# Designing a minibinder for CheD

The target is the probable chemoreceptor glutamine deamidase CheD from Verrucomicrobiota.

Target sequence: MAVSNSTSTTLSTYALGSCVGVIAYDPGTHTGGILHLMLPESKLSPEKAQSQPAMFADTGLPALFKALVGLRVDLPRLRLFVAGGASVLNGTNPFNIGDRNLAAVKKFLQGYACTVCGYDVGGTVNRTVHLEVASGKVTLRLPDRTESHALGL

Starting binder: MSKKEKEKALLMELEQSMYFFAAIMNDEDLSEEEKEELQEELIEMVVKVIKPNNKGFYKSVVKMLMEMIKETKNEKVKEYFLFVIEEIKKRVKQ

Here is the predicted structure of the unmutated complex.
């Protein structure tokens, strides 16, 4: 998890398989945030949730939003992009981790008025995401393509 | 795009699966037969992921499991992960 209002910073997360990347930007304060969550619920490992709350959707998303508010982000103005939640083992994984992670993210976001500008989720391939804090530009890389998305104005 | 990024995603998927496996093995609502079936399915998945990859990836999987064993205070979870290590050693060698 990282947050920044420094215009020279690019926030990045790599190798999103069934993990989910949550990319956040407030165009009013030029403040960005990134969360790479691995698991939907902290009850899967209470010990790990205490030391690494960013690892779980139910502890990591509150921590991300709290850190952004600490940088004076206005949550109703916050713009989000969500990436990941793939099935990189081609259906041989019995736990449907990607789907569970995505469901946990969507459940959390239902409690907030912020805008989700896009999803690039599911499938069978890993993703890498970069956020330029100066602009709110999101660069999304997949094995077969690179895309840009705008969280700024 | 890079082979290194794909390997990292696969390793994280296996780590995530171990957290679910540990939770299921402690679940009082599942029968021992259901737990044994899921344990076998997990081990076969891990072996299937390792076999087409190089020895470096195999070593990374074993290292990940050993770190998880060091971190947990639950002795039954340690035993379950040690069993997984022993099973993947046997089956990858085949």
């Amino acid at each position: 998890m990282a947050v920044s209002n420094s215009t020279s910073t690019t926030l990045s997360t790599y190798a999103l398989g069934s993990c989910v990347g949550v990319i956040a930007y407030d165009p009013g304060t030029h403040t960005g945030g990134i969360l790479h969550l691995m698991l939907p619920e902290s009850k899967l490992s209470p010990e790990k949730a205490q030391s690494q709350p960013a690892m779980f959707a139910d502890t990591g998303l509150p921590a991300l939003f709290k850190a952004l508010v600490g940088l004076r982000v206005d949550l109703p103005r916050l713009r989000l992009f969500v990436a990941g939640g793939a099935s990189v083992l081609n259906g041989t994984n019995p736990f449907n981790i990607g789907d569970r992670n995505l469901a946990a993210v969507k459940k959390f976001l239902q409690g907030y008025a912020c805008t989700v500008c896009g999803y690039d989720v599911g499938g069978t391939v890993n993703r890498t995401v970069h956020l330029e804090v100066a602009s709110g530009k999101v660069t999304l890389r997949l094995p077969d393509r690179t895309e840009s998305h705008a969280l700024g104005l | 795009m890079s082979k290194k990024e794909k390997e990292k995603a696969l390793l994280m998927e296996l780590e995530q699966s171990m957290y679910f496996f540990a939770a299921i093995m402690n679940d009082e609502d599942l029968s021992e037969e259901e737990k044994e079936e899921l344990q076998e399915e997990l081990i076969e998945m891990v072996v299937k992921v390792i076999k087409p990859n190089n020895k470096g990836f195999y070593k990374s999987v074993v290292k990940m499991l050993m770190e998880m064993i060091k971190e947990t205070k639950n002795e039954k979870v340690k035993e379950y992960f040690l069993f997984v290590i022993e099973e993947i050693k046997k089956r990858v060698k085949q």

All structures and outcomes here are computed, and none comes from an experiment.

## The middle of helix 1

Q: Binder E13 hydrogen-bonds to target S18 and N93 and lies against V88 and L89. What does E13K do?

A: The modelled interface deteriorates sharply, and no reliable pose emerges. Lysine reverses the charge and cannot accept hydrogen bonds, which probably suits this polar spot poorly.

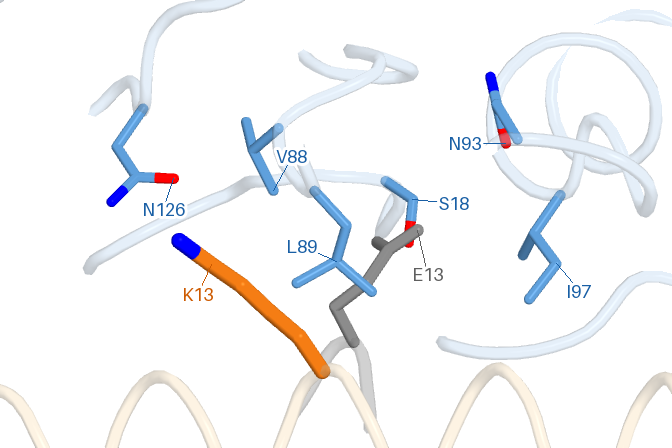
E13K near target S18, V88, L89 and N93, with the old side chain gray, the new one orange and target residues blue. Each close-up shows one of several predicted models, with close polar atoms joined by dashes; some don't hold up in repeat predictions, and the text doesn't count them.

Q: How does E13Y fare at the same site?

A: It is about level by the score, so E13 stays. Tyrosine keeps a hydrogen bond to target N93 and touches V88, L89 and I97. That bond and the added packing may offset losing the bond to S18.

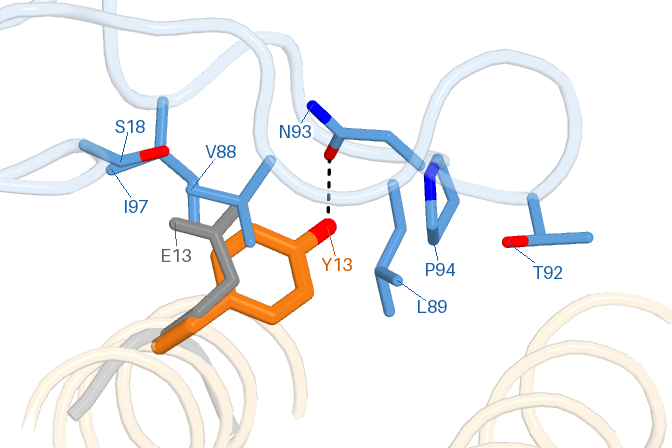
E13Y among target S18, V88, L89, N93 and I97.

Q: Binder K8 touches target A15. Q16 hydrogen-bonds to target S18 and the M38 backbone, and S17 bonds to N93 and touches F95. What follows from K8M+Q16S+S17W?

A: The predicted effect is neutral, and the swaps are dropped. M8 has no lasting contact, S16 touches only target I97, and W17 lies against L89 and P94. The tryptophan's broad surface may compensate for the missing hydrogen bonds, though no candidate tests it alone.

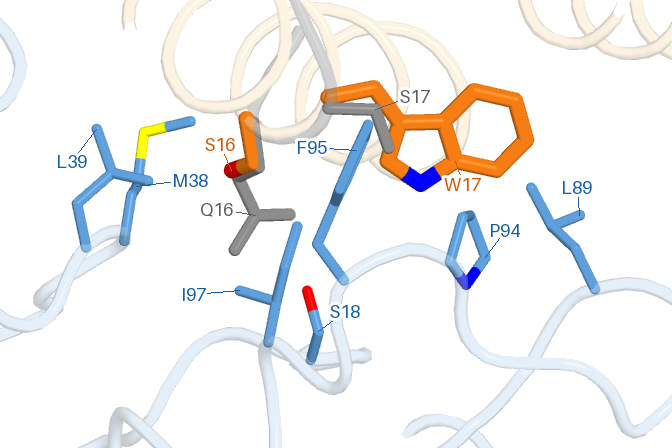
Q16S+S17W near target S18, M38, L89, P94 and I97.

## The rim and supporting helices

Q: Binder V49, in helix 2, rests on target L89. What happens with V49W?

A: This candidate is inferior by the score. Tryptophan still touches only L89, while helix 1 loses contacts with target A15 and N126. The bulky ring may shift the binder without finding a new partner.

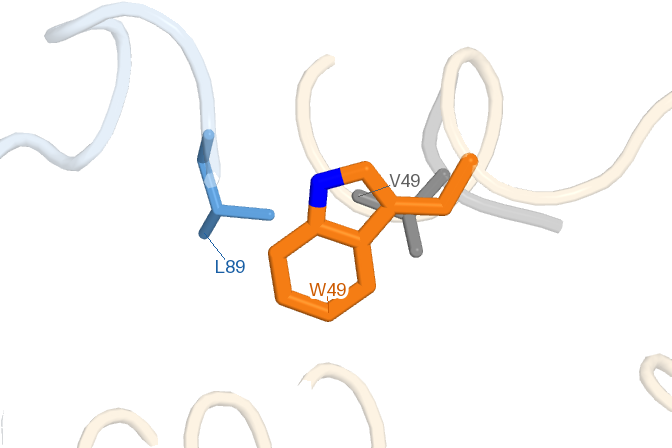
V49W beside target L89.

Q: Binder M64, in helix 3, has no consistent contact with the target. Does M64L matter?

A: Yes, the predicted effect is negative. Leucine makes no lasting contact either, but binder E13 trades its bond to target S18 for one to the V88 backbone. The contacts do not explain the decline, which may arise from packing within the binder.

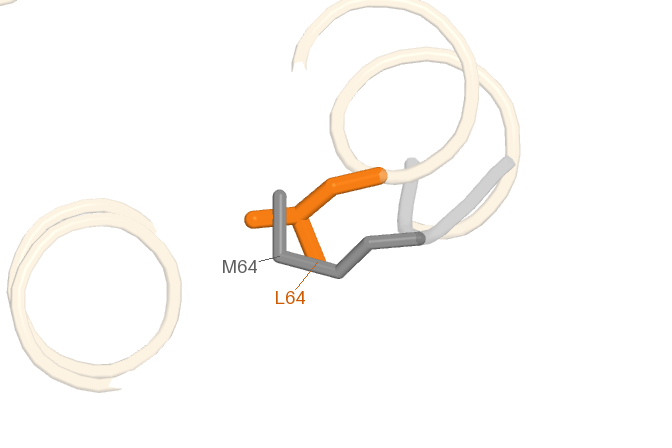
M64L, with no target residue near enough to draw.

Q: Binder E5 grazes target Y14, A15, N126 and T128, binder L14 grazes L89, and L42 rests on F95. What comes of E5Q+L14I+L42Y?

A: The modelled interface holds about steady, and the running best is unchanged. Q5 and I14 make no consistent contacts, and Y42 keeps target F95. Binder F21 also reaches F95, perhaps balancing losses at A15 and N126.

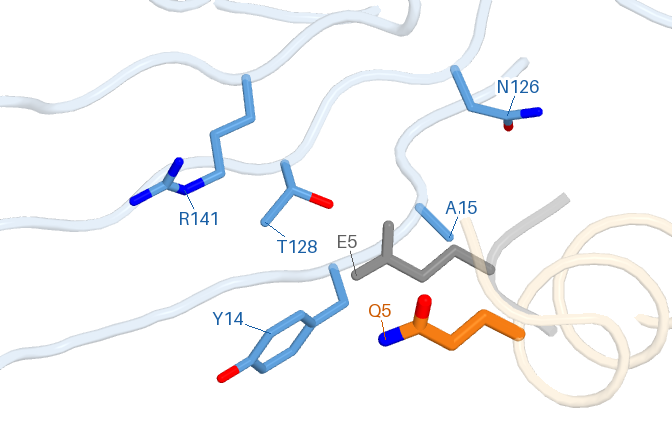
E5Q near target Y14, A15, N126, T128 and R141.

Q: Binder A23, in helix 1, only brushes target L44. What is the effect of A23P?

A: The modelled interface deteriorates. Proline sits more closely against L44, but it lacks the backbone NH that a helix uses for hydrogen bonding. Distortion of helix 1 is a likely cost.

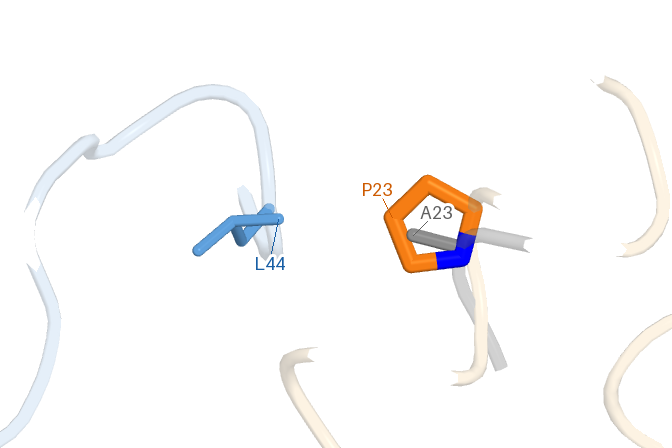
A23P beside target L44.

## The central face of helix 1

Q: Binder F20 nestles among target L39, P40, L44, F95, I97 and R100. Binder E41 touches P94, and E13 bonds to S18 and N93. How does E13M+F20L+E41R compare?

A: It is far inferior by the score. M13 keeps target V88 and L89 but loses both hydrogen bonds, L20 no longer reaches L39 or P40, and R41 still touches P94. Either the lost bonds or the poorer filling of the pocket could be responsible.

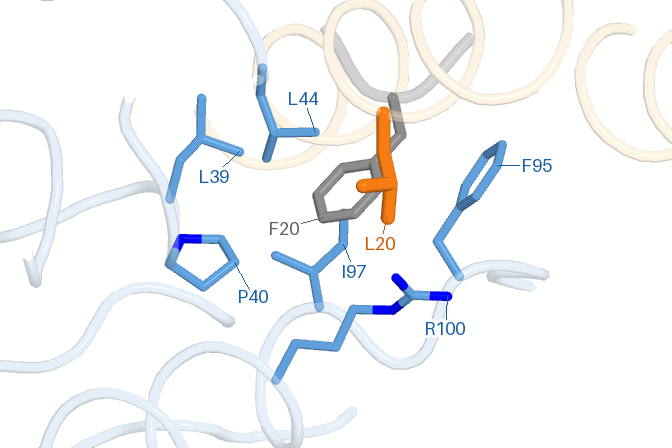
F20L among target L39, P40, L44, F95, I97 and R100.

Q: Binder E13 and Q16 both bond to target S18, and also to N93 and the M38 backbone, respectively. Binder K48 touches target T92. What does E13Q+Q16M+K48V do?

A: The predicted effect is strongly negative. Q13 keeps the S18 bond but loses N93, M16 packs widely without hydrogen bonds, and V48 loses its contact. The thinner polar network is a plausible cause, although the swaps cannot be separated.

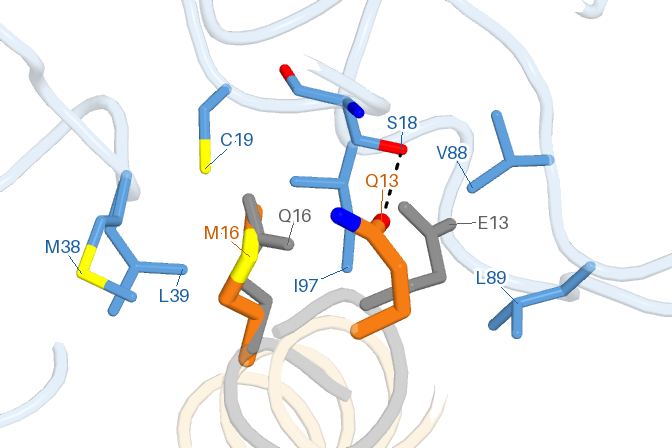
E13Q+Q16M near target S18, C19, M38, V88 and L89.

## Along the target's loops

Q: Binder A9 sits against target A15 and N126, binder L14 grazes L89, and M45 touches L89, T92 and N93. What results from A9S+L14Q+M45L?

A: The modelled interface deteriorates greatly. Yet S9 keeps target A15 and hydrogen-bonds to N126, Q14 still grazes L89, and L45 keeps all three partners. The contacts offer no clear explanation.

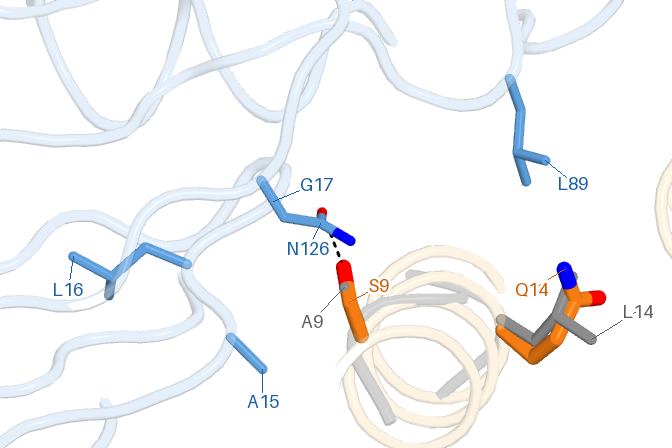
A9S+L14Q near target A15, L16, G17, L89 and N126.

Q: Binder L14 makes only marginal contact with target L89. What does L14I do alone?

A: It is superior by the score and becomes the running best. Isoleucine has no consistent target contact, so any benefit is probably indirect, perhaps through helix packing. Its earlier companions, E5Q and L42Y, may have masked the gain.

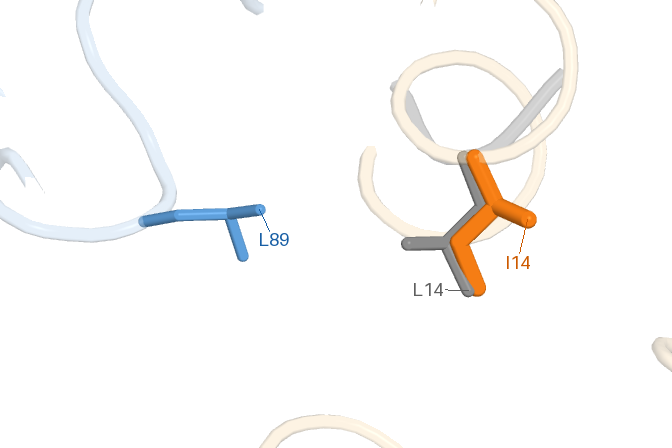
L14I near target L89.

Q: Binder L38, in helix 2, has no lasting target contact. How does L38K compare with the running best?

A: The predicted effect is negligible, so L38 stays. Lysine hydrogen-bonds to the backbone of target P94, but a bond at the rim probably gains little over bonding to water.

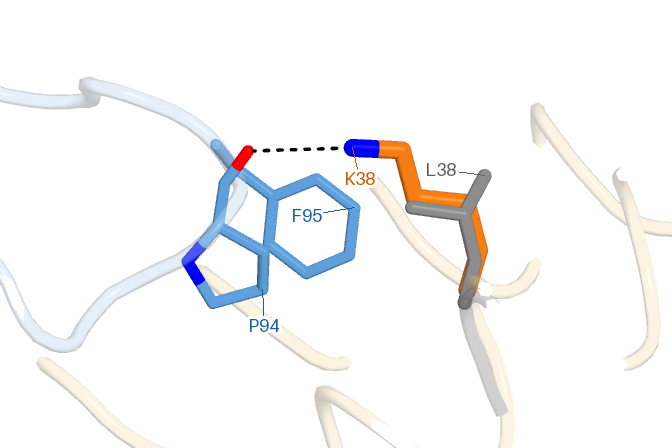
L38K near target P94 and F95.

## The pocket beside F95 and the flanking sites

Q: Binder A9 touches target A15 and N126, L10 brushes V88 and L89, and F20 fills the pocket beside F95. What happens with A9E+L10Y+F20M?

A: The candidate is far inferior by the score. E9 bonds to target N126, Y10 rests on L89, and M20 loses P40. Binder E13 also loses its bond to target N93, and Q16 its bond to S18. A disturbed polar centre may contribute, but no single swap can be blamed.

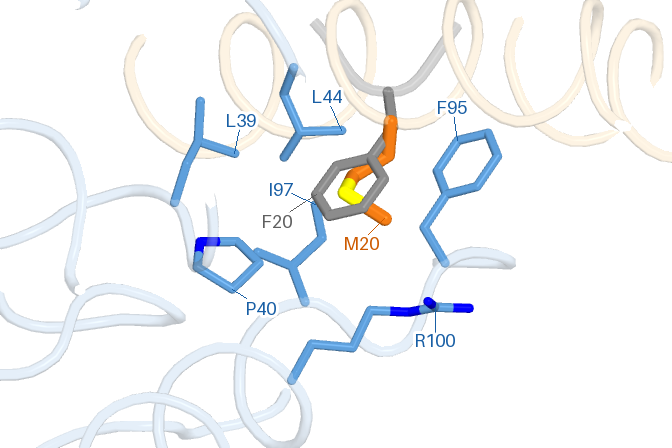
F20M among target L39, P40, L44, F95, I97 and R100.

Q: The ring of binder F20 touches target L39, P40, L44, F95, I97 and R100. What does F20R do?

A: The modelled interface deteriorates severely. Arginine loses L39, P40 and L44 and brings its positive charge close to target R100. Lost hydrophobic packing and charge repulsion probably both count.

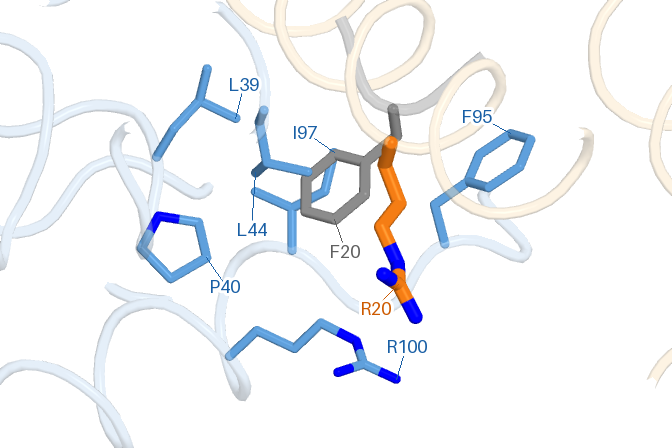
F20R among target L39, P40, L44, F95, I97 and R100.

Q: In the running best, binder E5 forms a salt bridge with target R141, L10 brushes V88 and L89, and V49 rests on L89. What comes of E5L+L10Q+V49T?

A: The predicted effect is positive, and these swaps join L14I in the running best. L5 gives up the salt bridge and lies against target Y14 and A15. Q10 and T49 both touch L89 and bond to the backbones of V88 and N90, respectively. Binder E13 shifts from its S18 bond to the V88 backbone, keeping N93. Pairing nonpolar contact with backbone bonds may suit this loop, but the credit belongs to the group.

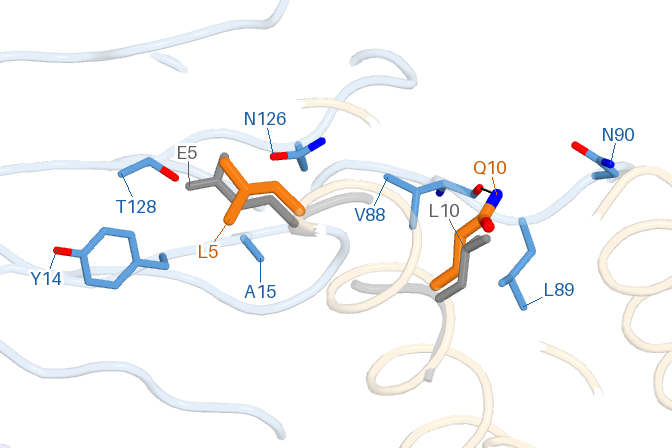
E5L+L10Q near target Y14, A15, V88, L89 and N90.

Q: Binder I14 now touches target L89, Y19 touches target L39, S45, K48 and M55, and F20 occupies its pocket. How does I14T+Y19K+F20W fare?

A: By the score it is far inferior, and it is dropped. T14 only grazes target L89, K19 keeps just L39, and W20 loses L39 and I97. The loss of packing at all three sites is the likely reason.

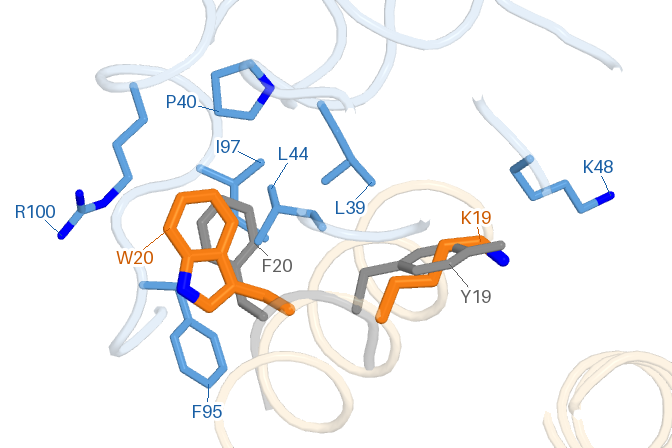
Y19K+F20W near target L39, P40, L44, K48, F95 and R100.

## What the target wants

The overall best carries E5L+L10Q+L14I+V49T. It is far superior to the start by the score, and its interface is predicted with confidence.

Final binder: MSKKLKEKAQLMEIEQSMYFFAAIMNDEDLSEEEKEELQEELIEMVVKTIKPNNKGFYKSVVKMLMEMIKETKNEKVKEYFLFVIEEIKKRVKQ

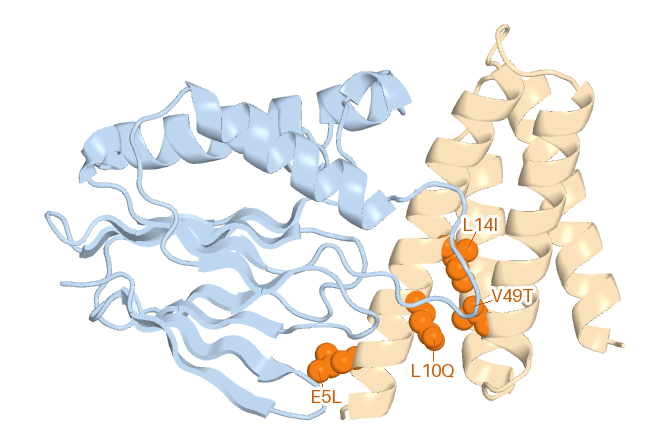
The final complex, with the target pale blue, the binder pale orange and side chains that differ from the start as orange spheres.

Helix 1 carries most of the modelled interface. The predictions favor phenylalanine at binder position 20, in the largely hydrophobic pocket formed by target L39, P40, L44, F95 and I97, with Y19 alongside. Every candidate replacing F20 is far inferior, though only arginine is tested alone.

At binder position 13, they favor a side chain that hydrogen-bonds to target N93, as glutamate and tyrosine do. Q16 and S17 add polar contacts, but one neutral candidate does without them.

Around the edges, the predictions favor isoleucine at binder position 14 and, as a set, nonpolar L5 against target Y14 and A15 with polar Q10 and T49 reaching the backbone of the V88–N90 loop.

They disfavor lysine at binder position 13, arginine at 20, proline at 23, tryptophan at 49 and leucine in place of M64.